Engineer: The target is YcgR, a c-di-GMP-binding flagellar brake protein from Caldanaerobius. The site is mostly strands and loops, and our binder is an antibody Fv.

Target: MDLTVGERLEISFEGNTYISQVQDVYDDGRYIISVPISRGYTVFIPLGERLKVRFFRPNGIYEFEAVLDSREKKENVEGLAIRKSGSIIRIQRRAYYRFQTVMDIKYKKNDDEDYRYGIIKDISGGGMRVVVDTALEPDDIIDILLPLGKDELNLKGKVIRSNKLDNGIELGICFINIDKWDREKIIKFIFENQRKRITKG

Starting design: VH: EVKLLESGPGLVQPSQTLSLTCTVSGFSLTIFTVSWVRQPPGKGLEWIAAIYAGGRKLYNSALKSRLSINRDTSKSQVFLKMNSLQTEDTAIYFCTRSPPLGPLDYWGPGTMVTVSS VL: DIQMTQSPPSLSASLGDKVTITCQASQDILELLAWYQQKPGKAPRQLIRYASELELGTPSRFSGSGSGRDFSFSISNVASEDIASYYCLQTDSKPTFGAGTKLEIK

A model of the two together, with the target as the first chain:
Amino acid sequence: MDLTVGERLEISFEGNTYISQVQDVYDDGRYIISVPISRGYTVFIPLGERLKVRFFRPNGIYEFEAVLDSREKKENVEGLAIRKSGSIIRIQRRAYYRFQTVMDIKYKKNDDEDYRYGIIKDISGGGMRVVVDTALEPDDIIDILLPLGKDELNLKGKVIRSNKLDNGIELGICFINIDKWDREKIIKFIFENQRKRITKG
Amino acid sequence: EVKLLESGPGLVQPSQTLSLTCTVSGFSLTIFTVSWVRQPPGKGLEWIAAIYAGGRKLYNSALKSRLSINRDTSKSQVFLKMNSLQTEDTAIYFCTRSPPLGPLDYWGPGTMVTVSS
Amino acid sequence: DIQMTQSPPSLSASLGDKVTITCQASQDILELLAWYQQKPGKAPRQLIRYASELELGTPSRFSGSGSGRDFSFSISNVASEDIASYYCLQTDSKPTFGAGTKLEIK
Repeated sequence: MDLTVGERLEISFEGNTYISQVQDVYDDGRYIISVPISRGYTVFIPLGERLKVRFFRPNGIYEFEAVLDSREKKENVEGLAIRKSGSIIRIQRRAYYRFQTVMDIKYKKNDDEDYRYGIIKDISGGGMRVVVDTALEPDDIIDILLPLGKDELNLKGKVIRSNKLDNGIELGICFINIDKWDREKIIKFIFENQRKRITKG
Repeated sequence: EVKLLESGPGLVQPSQTLSLTCTVSGFSLTIFTVSWVRQPPGKGLEWIAAIYAGGRKLYNSALKSRLSINRDTSKSQVFLKMNSLQTEDTAIYFCTRSPPLGPLDYWGPGTMVTVSS
Repeated sequence: DIQMTQSPPSLSASLGDKVTITCQASQDILELLAWYQQKPGKAPRQLIRYASELELGTPSRFSGSGSGRDFSFSISNVASEDIASYYCLQTDSKPTFGAGTKLEIK
């Protein structure tokens, strides 16, 4: 189980947790990670310090201990060289990671003839949060057309939550009876887009 | 093919009521939102009202007390009324479409409304 | 209501330059921001939606980026047909436009 360049990490040090990212992977097994920033300042970590490193996969959250070997500078980018010092363990079996994104969605109730539009605000392998302009109630079943890059998935969902907003209605939707291949496409889409965006947060 | 076309009185006097009509084709008012946006001469764009596919209405907060938006879905028309006109209401008025809660994707050519004595 | 602060209010560029326009939202709007071009005497045209997605027919020299509160719009290799006013629009709530940026070619 190897980390790849661009993966988001959580680094725990002296009771605090910081965000970092894999910058490089060396042949000797060390990882170069970005220097964490907290409240606008870089976080100082002493050489030889023990860290807990968390990383995320579609099937869970994983953690290992590491040691800070050196501070590195590559092409004017500062980084930290860390070496794994313990076994990788799974600390949580997640149902699904939620990815914040803005995407179009089309949906309809079974008896409707025309699809309506909504805006996705987050998505996971198990469901999504959407904003719509037409009320749906908890337990309503809808047909969903979900665009994933060049693909379009045909899914069914159940409304589990409905909350009014100033400009619309926010729905929590759970996918029902989803094919494992469709679920894997969603999870793969999330993983690829999380890495591409390299977003703060 | 999606089209929107504004029609209105052109010249109106202060204190009168403005009535504008947006006639649409190529899409259903029960699926897409229609908004009104105005632009005073030499100034920027100001969103003023919308009617959503489900019939929900939304107004610019500063203008809300003077505005009314309605529609006739069978005639593919959206109507805007603005009461108590002042010279500052002189602008080009556009109607424009969006997917619900989405960005404005198709625009009419606009209609000039001049408020003058 | 969400306020959009757009900068600069005007810009003068030479042909072939790269120009950048910014919009800042008063609160987090995710990527619910679009960019519009308005040529003199014409209706606005949508160039970009969802912060970075080019609309069909938008030349690739236009680009957008950003998320949350801070957004940028760039034109690389500015051409004479790019003389226009440019506006951002947020749609996370009641729609609000930025004040606009007038681009001129010197």

Analyst: Every structure and outcome here is predicted by modelling, not measured. Numbering is sequential along each chain, with HC and LC marking the binder's heavy and light chains. The target offers nonpolar surface at Val102, Tyr117, Ile119 and Val131, alongside acidic Asp104 and Asp133.

Engineer: The first trial puts arginine in place of both HC Thr33 and HC Gly102, which only graze target Asp133 and Ile119, respectively. What happens?

Analyst: It ranks far better and becomes the reference, the design that further edits build on. HC Arg33 forms a salt bridge with target Asp133 and hydrogen-bonds to the Asn167 backbone. HC Arg102 pairs with target Asp104, lies against Tyr117 and Ile119, and bonds to the Ile105 and Gly118 backbones. Charge complementarity probably helps, though neither edit is isolated.

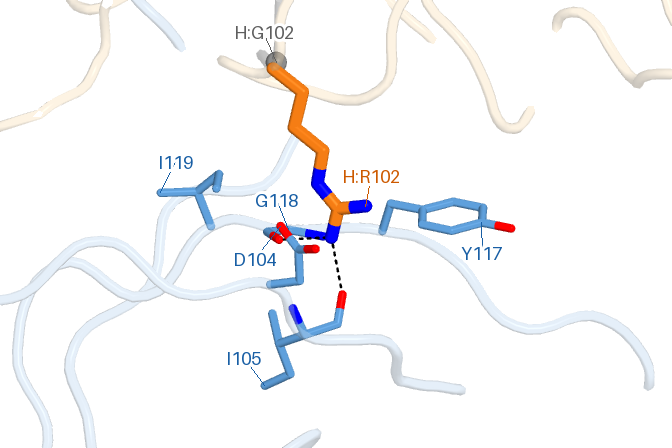
Arginine (orange) in place of HC Gly102 (gray), with target Asp104, Tyr117 and Ile119 (blue). Throughout, dashed lines are the polar contacts of just the one model drawn; the description keeps to bonds found in a majority of the models.

Engineer: What about serine in place of HC Ala53 and tyrosine in place of LC Leu32? The alanine touches target Asp133 and bonds to it through its backbone; the leucine meets target Val102.

Analyst: The predicted effect is strongly negative. HC Ser53 adds a hydrogen bond to target Asp133, and LC Tyr32 extends to target Ile119 and Lys121. However, LC Leu30 loses its packing and HC Arg102 loses a hydrogen bond, so the ring may crowd its neighbours.

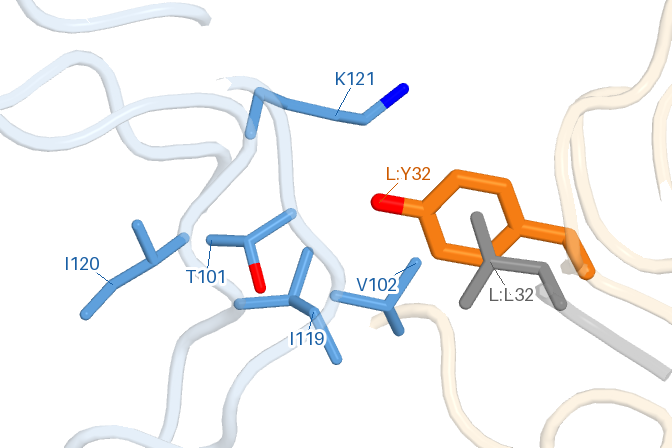
Tyrosine in place of LC Leu32, near target Val102, Ile119 and Lys121.

Engineer: Next comes glycine in place of HC Arg102, the partner of target Asp104, with glutamate in place of LC Leu30, which rests on target Gln100 and Val102.

Analyst: This ranks far worse, and its pose is too uncertain to read contacts from. Removing a salt bridge or bringing a charge toward nonpolar surface could each contribute.

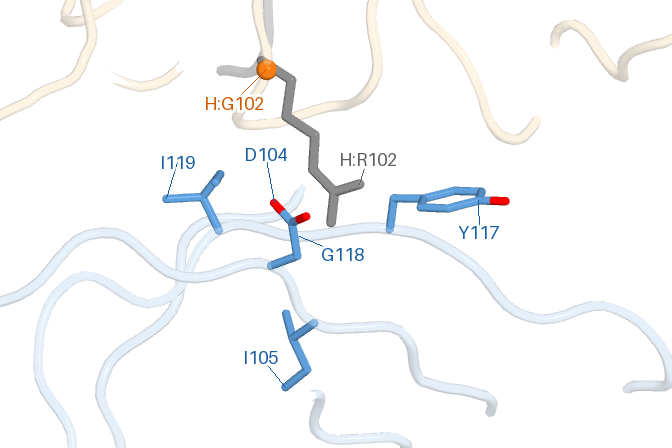
Glycine in place of HC Arg102, overlaid on the reference pose, with target Asp104, Tyr117 and Ile119.

Engineer: Suppose serine in place of HC Ala53 comes with aspartate in place of HC Gly54. The alanine contacts target Asp133, while the glycine skims Asp133 and Thr134.

Analyst: That is predicted to be neutral, and the reference stays. The serine again bonds to target Asp133, and the new aspartate sits against the same residue. Serine's tolerance here suggests that LC Tyr32 drives the earlier loss.

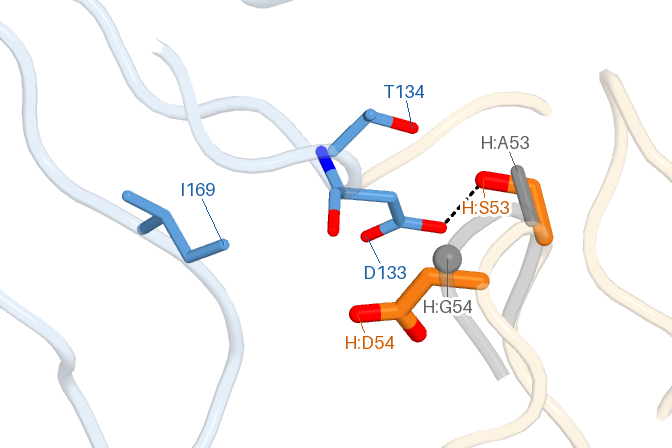
Serine in place of HC Ala53 and aspartate in place of HC Gly54, beside target Asp133 and Thr134.

Engineer: And phenylalanine in place of both LC Leu30 and LC Leu32? Both leucines touch target Val102, and the first also meets Gln100.

Analyst: The variant is a far poorer predicted binder. No reliable pose emerges, so overcrowding by the rings is only a guess.

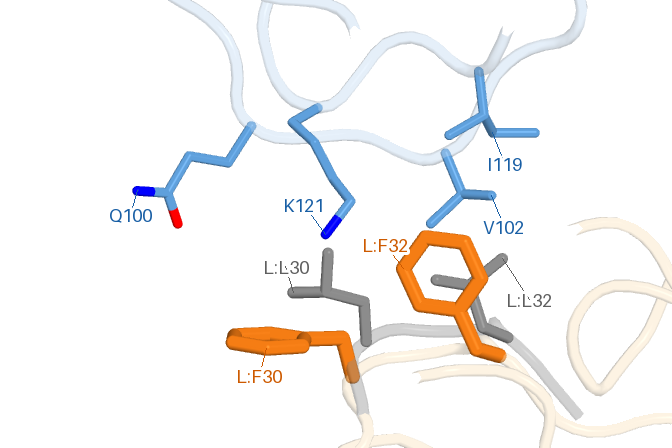
Phenylalanine in place of LC Leu30 and LC Leu32, with target Gln100, Val102, Ile119 and Lys121.

Engineer: Now take leucine in place of HC Gly54, which brushes target Asp133 and Thr134, and asparagine in place of HC Leu101, which lies on target Ile119, Val131 and Asn167.

Analyst: It underperforms badly in silico. HC Leu54 reaches target Thr134, while HC Asn101 bonds to the target's Asn167 backbone but gives up Ile119. HC Ala53 also loses its packing. A polar side chain plausibly suits this nonpolar patch poorly, though the added leucine may share the blame.

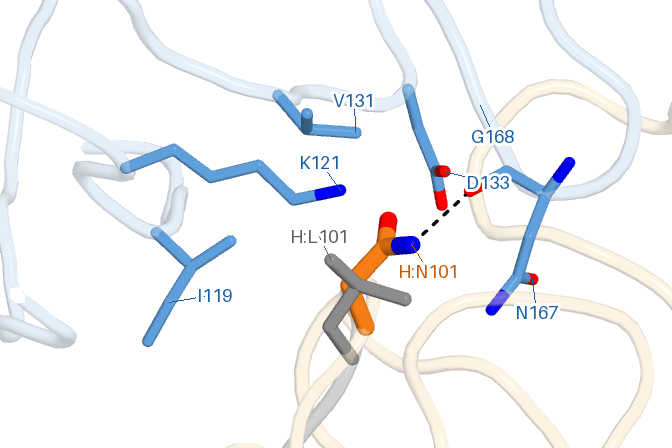
Asparagine in place of HC Leu101, among target Ile119, Val131 and Asn167.

Engineer: How about leucine in place of HC Phe32, which contacts target Tyr117, and isoleucine in place of LC Leu30, on target Gln100 and Val102?

Analyst: The pair ranks worse. Both new residues keep those partners, and HC Ile31 shifts from target Asp114 to Arg116. The contacts offer no clear explanation.

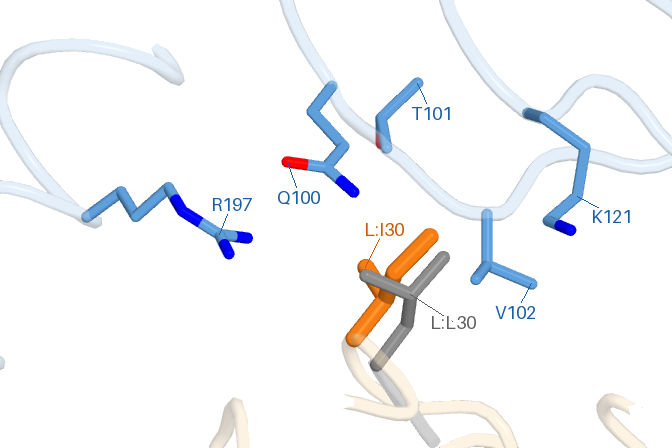
Isoleucine in place of LC Leu30, near target Gln100, Val102 and Lys121.

Engineer: Another trial has leucine in place of HC Tyr52 and phenylalanine in place of HC Leu101. On the target, the outgoing tyrosine touches Asp133 and Asn167, and the outgoing leucine Ile119, Val131 and Asn167.

Analyst: This outperforms the reference in silico and replaces it, so both edits carry forward. HC Phe101 keeps the old partners and adds target Val132 and Gly168. HC Leu52 retains target Asp133, HC Leu58 picks up target Asn167, and LC Leu32 gains target Ile119. Fuller coverage of the nonpolar patch is a likely reason, but the credit cannot be split.

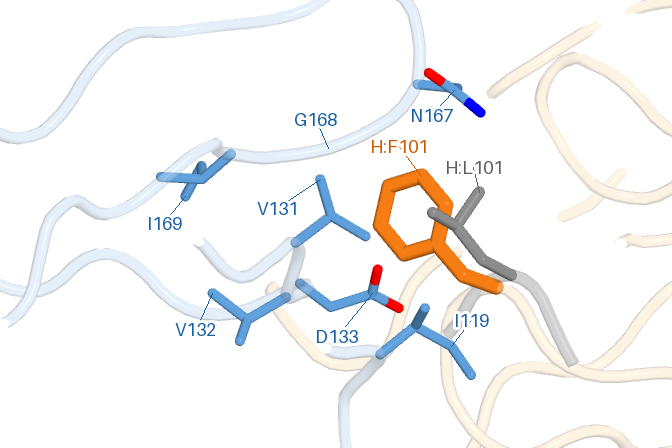
Phenylalanine in place of HC Leu101, with target Ile119, Val131, Val132, Asn167 and Gly168.

Engineer: What follows from tyrosine in place of HC Thr30, whose backbone bonds to target Arg116, and lysine in place of LC Arg49, a framework residue salt-bridged to target Asp104?

Analyst: It ranks about the same and is not kept. The backbone bond survives, as it needs no particular side chain. LC Lys49 loses the salt bridge, perhaps cheaply because HC Arg102 and LC Tyr50 still engage that aspartate.

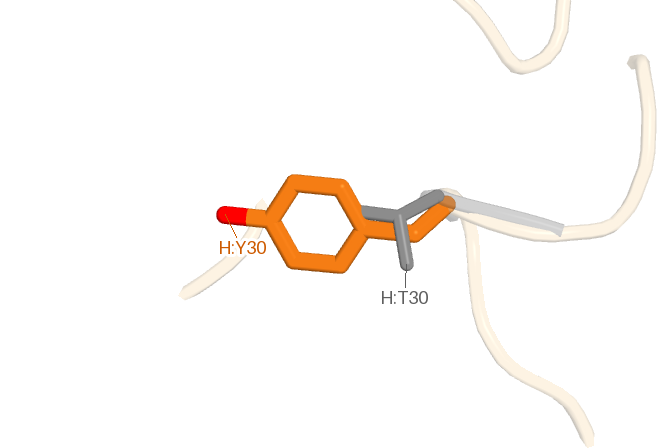
Tyrosine in place of HC Thr30, with no target residue near enough to draw.

Engineer: Consider histidine in place of LC Leu30, now on target Gln100, Val102 and Lys121, plus tyrosine in place of LC Leu32, on target Val102 and Ile119.

Analyst: Together they are predicted to be deleterious. LC Tyr32 adds target Lys121 and a bond to the Thr101 backbone, but LC His30 hardly reaches target Gln100, and LC Asp92 loses its bond to target Asn167. Those losses seem to outweigh the gains.

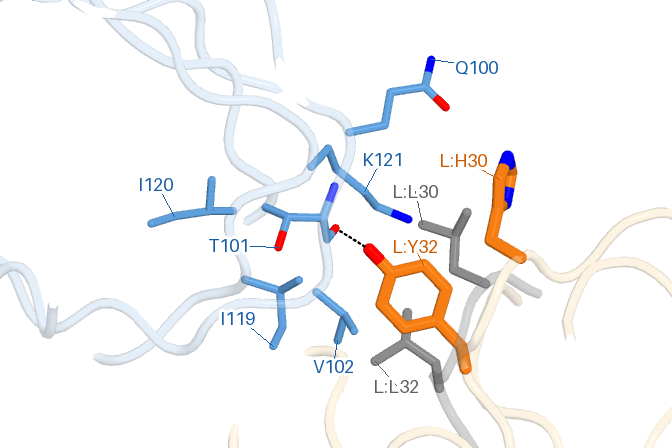
Histidine in place of LC Leu30 and tyrosine in place of LC Leu32, around target Gln100, Thr101 and Val102.

Engineer: Then there is lysine in place of HC Arg56, with glycine in place of HC Arg102. The first arginine sits against target Lys164 and bonds to the Leu165 and Gly168 backbones; the second spans target Asp104, Tyr117 and Ile119.

Analyst: The predicted effect is neutral, leaving the reference unchanged. HC Lys56 bonds to the target's Leu165 and Asp166 backbones, away from Lys164, while HC Gly102 makes no lasting contact. Relief of like-charge repulsion may offset the loss, or HC Arg102 may matter less than its contacts imply. That casts some suspicion on LC Glu30 in the earlier glycine trial.

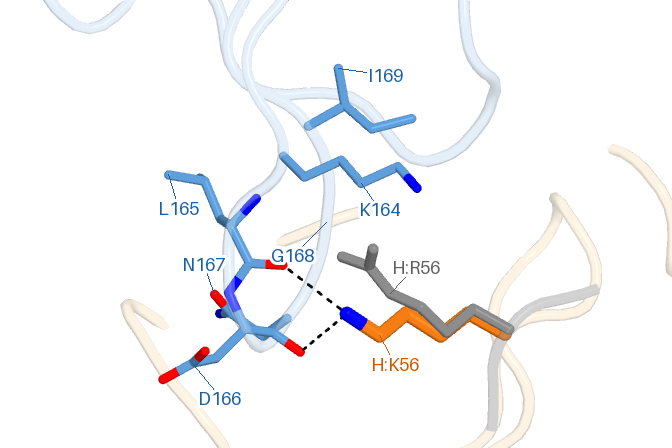
Lysine in place of HC Arg56, beside target Lys164, Leu165 and Asp166.

Engineer: What of isoleucine in place of HC Phe101, which covers the patch around target Val131, and histidine in place of HC Arg102, paired with target Asp104?

Analyst: That design is a poorer predicted binder. HC Ile101 misses target Val132 and Gly168. HC His102 hydrogen-bonds to target Asp104 and touches Ile119, without the salt bridge or backbone bonds. Since the arginine can be lost in another pairing, the missing phenyl ring may matter more.

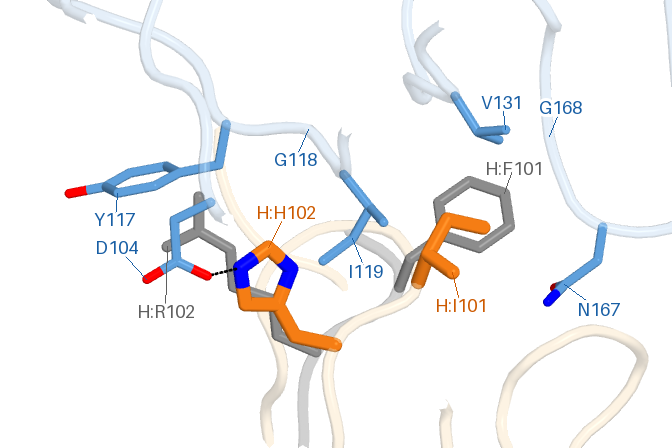
Isoleucine in place of HC Phe101 and histidine in place of HC Arg102, with target Asp104, Ile119 and Val131.

Engineer: From those same reference contacts, how does alanine in place of HC Phe101 fare with leucine in place of HC Arg102?

Analyst: It ranks far worse. HC Ala101 holds only target Ile119 and Val131, and HC Leu102 only target Ile119. The larger drop fits a need for nonpolar bulk at HC position 101, although the lost polar contacts next door may contribute.

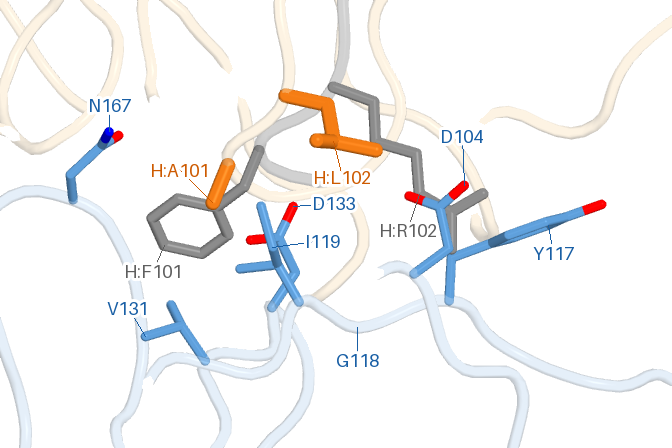
Alanine in place of HC Phe101 and leucine in place of HC Arg102, with target Asp104, Ile119 and Val131.

Engineer: And alanine in place of HC Leu52, which touches target Asp133, with histidine in place of HC Pro99, which rests on target Tyr117?

Analyst: The combination is predicted to be strongly deleterious. HC Ala52 keeps its partner and HC His99 spreads onto target Gly118 and Ile119. Yet HC Phe101 loses target Val132 and Gly168, and HC Leu58 loses target Asn167. The rigid proline may help position the phenylalanine, though neither edit appears alone.

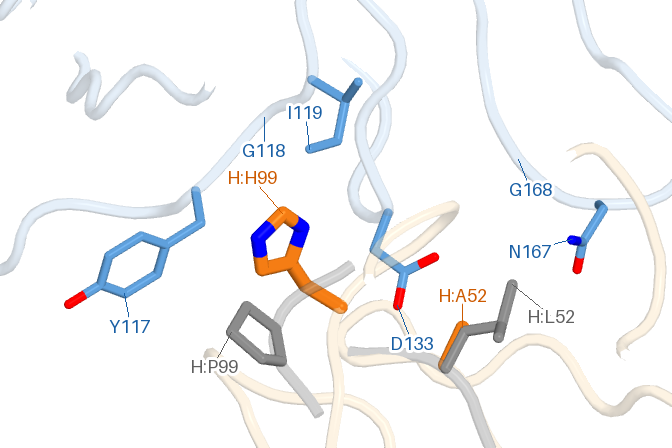
Alanine in place of HC Leu52 and histidine in place of HC Pro99, near target Tyr117, Ile119 and Asp133.

Engineer: Which design comes out best overall?

Analyst: The one carrying HC Arg33, Leu52, Phe101 and Arg102, with LC unchanged. It ranks far better than the start, and its interface is predicted with confidence.

Final design: VH: EVKLLESGPGLVQPSQTLSLTCTVSGFSLTIFRVSWVRQPPGKGLEWIAAILAGGRKLYNSALKSRLSINRDTSKSQVFLKMNSLQTEDTAIYFCTRSPPFRPLDYWGPGTMVTVSS VL: DIQMTQSPPSLSASLGDKVTITCQASQDILELLAWYQQKPGKAPRQLIRYASELELGTPSRFSGSGSGRDFSFSISNVASEDIASYYCLQTDSKPTFGAGTKLEIK

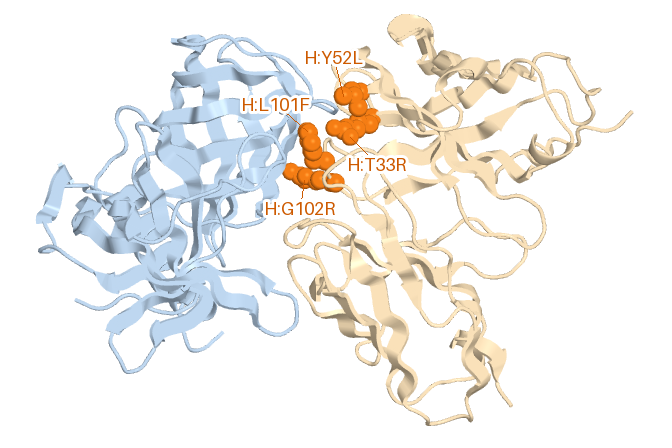
The final complex, with the target pale blue, the binder pale orange and the changed side chains as orange spheres.

Engineer: So what does this target want from a binder?

Analyst: The edits come in pairs, so individual preferences are inferences. The predictions favor a large nonpolar side chain at HC position 101, ideally phenylalanine, over target Ile119, Val131 and Val132, probably supported by HC Pro99 and Leu52. They also favor HC Arg33 and Arg102 facing target Asp133 and Asp104, though the second arginine is dispensable alongside HC Lys56. Keeping LC Leu30 and Leu32 on target Val102, and HC Phe32 on target Tyr117, looks safest. They disfavor small or polar residues at HC position 101, rings at either LC leucine, an acid at LC position 30, and new contacts that come at the expense of existing packing.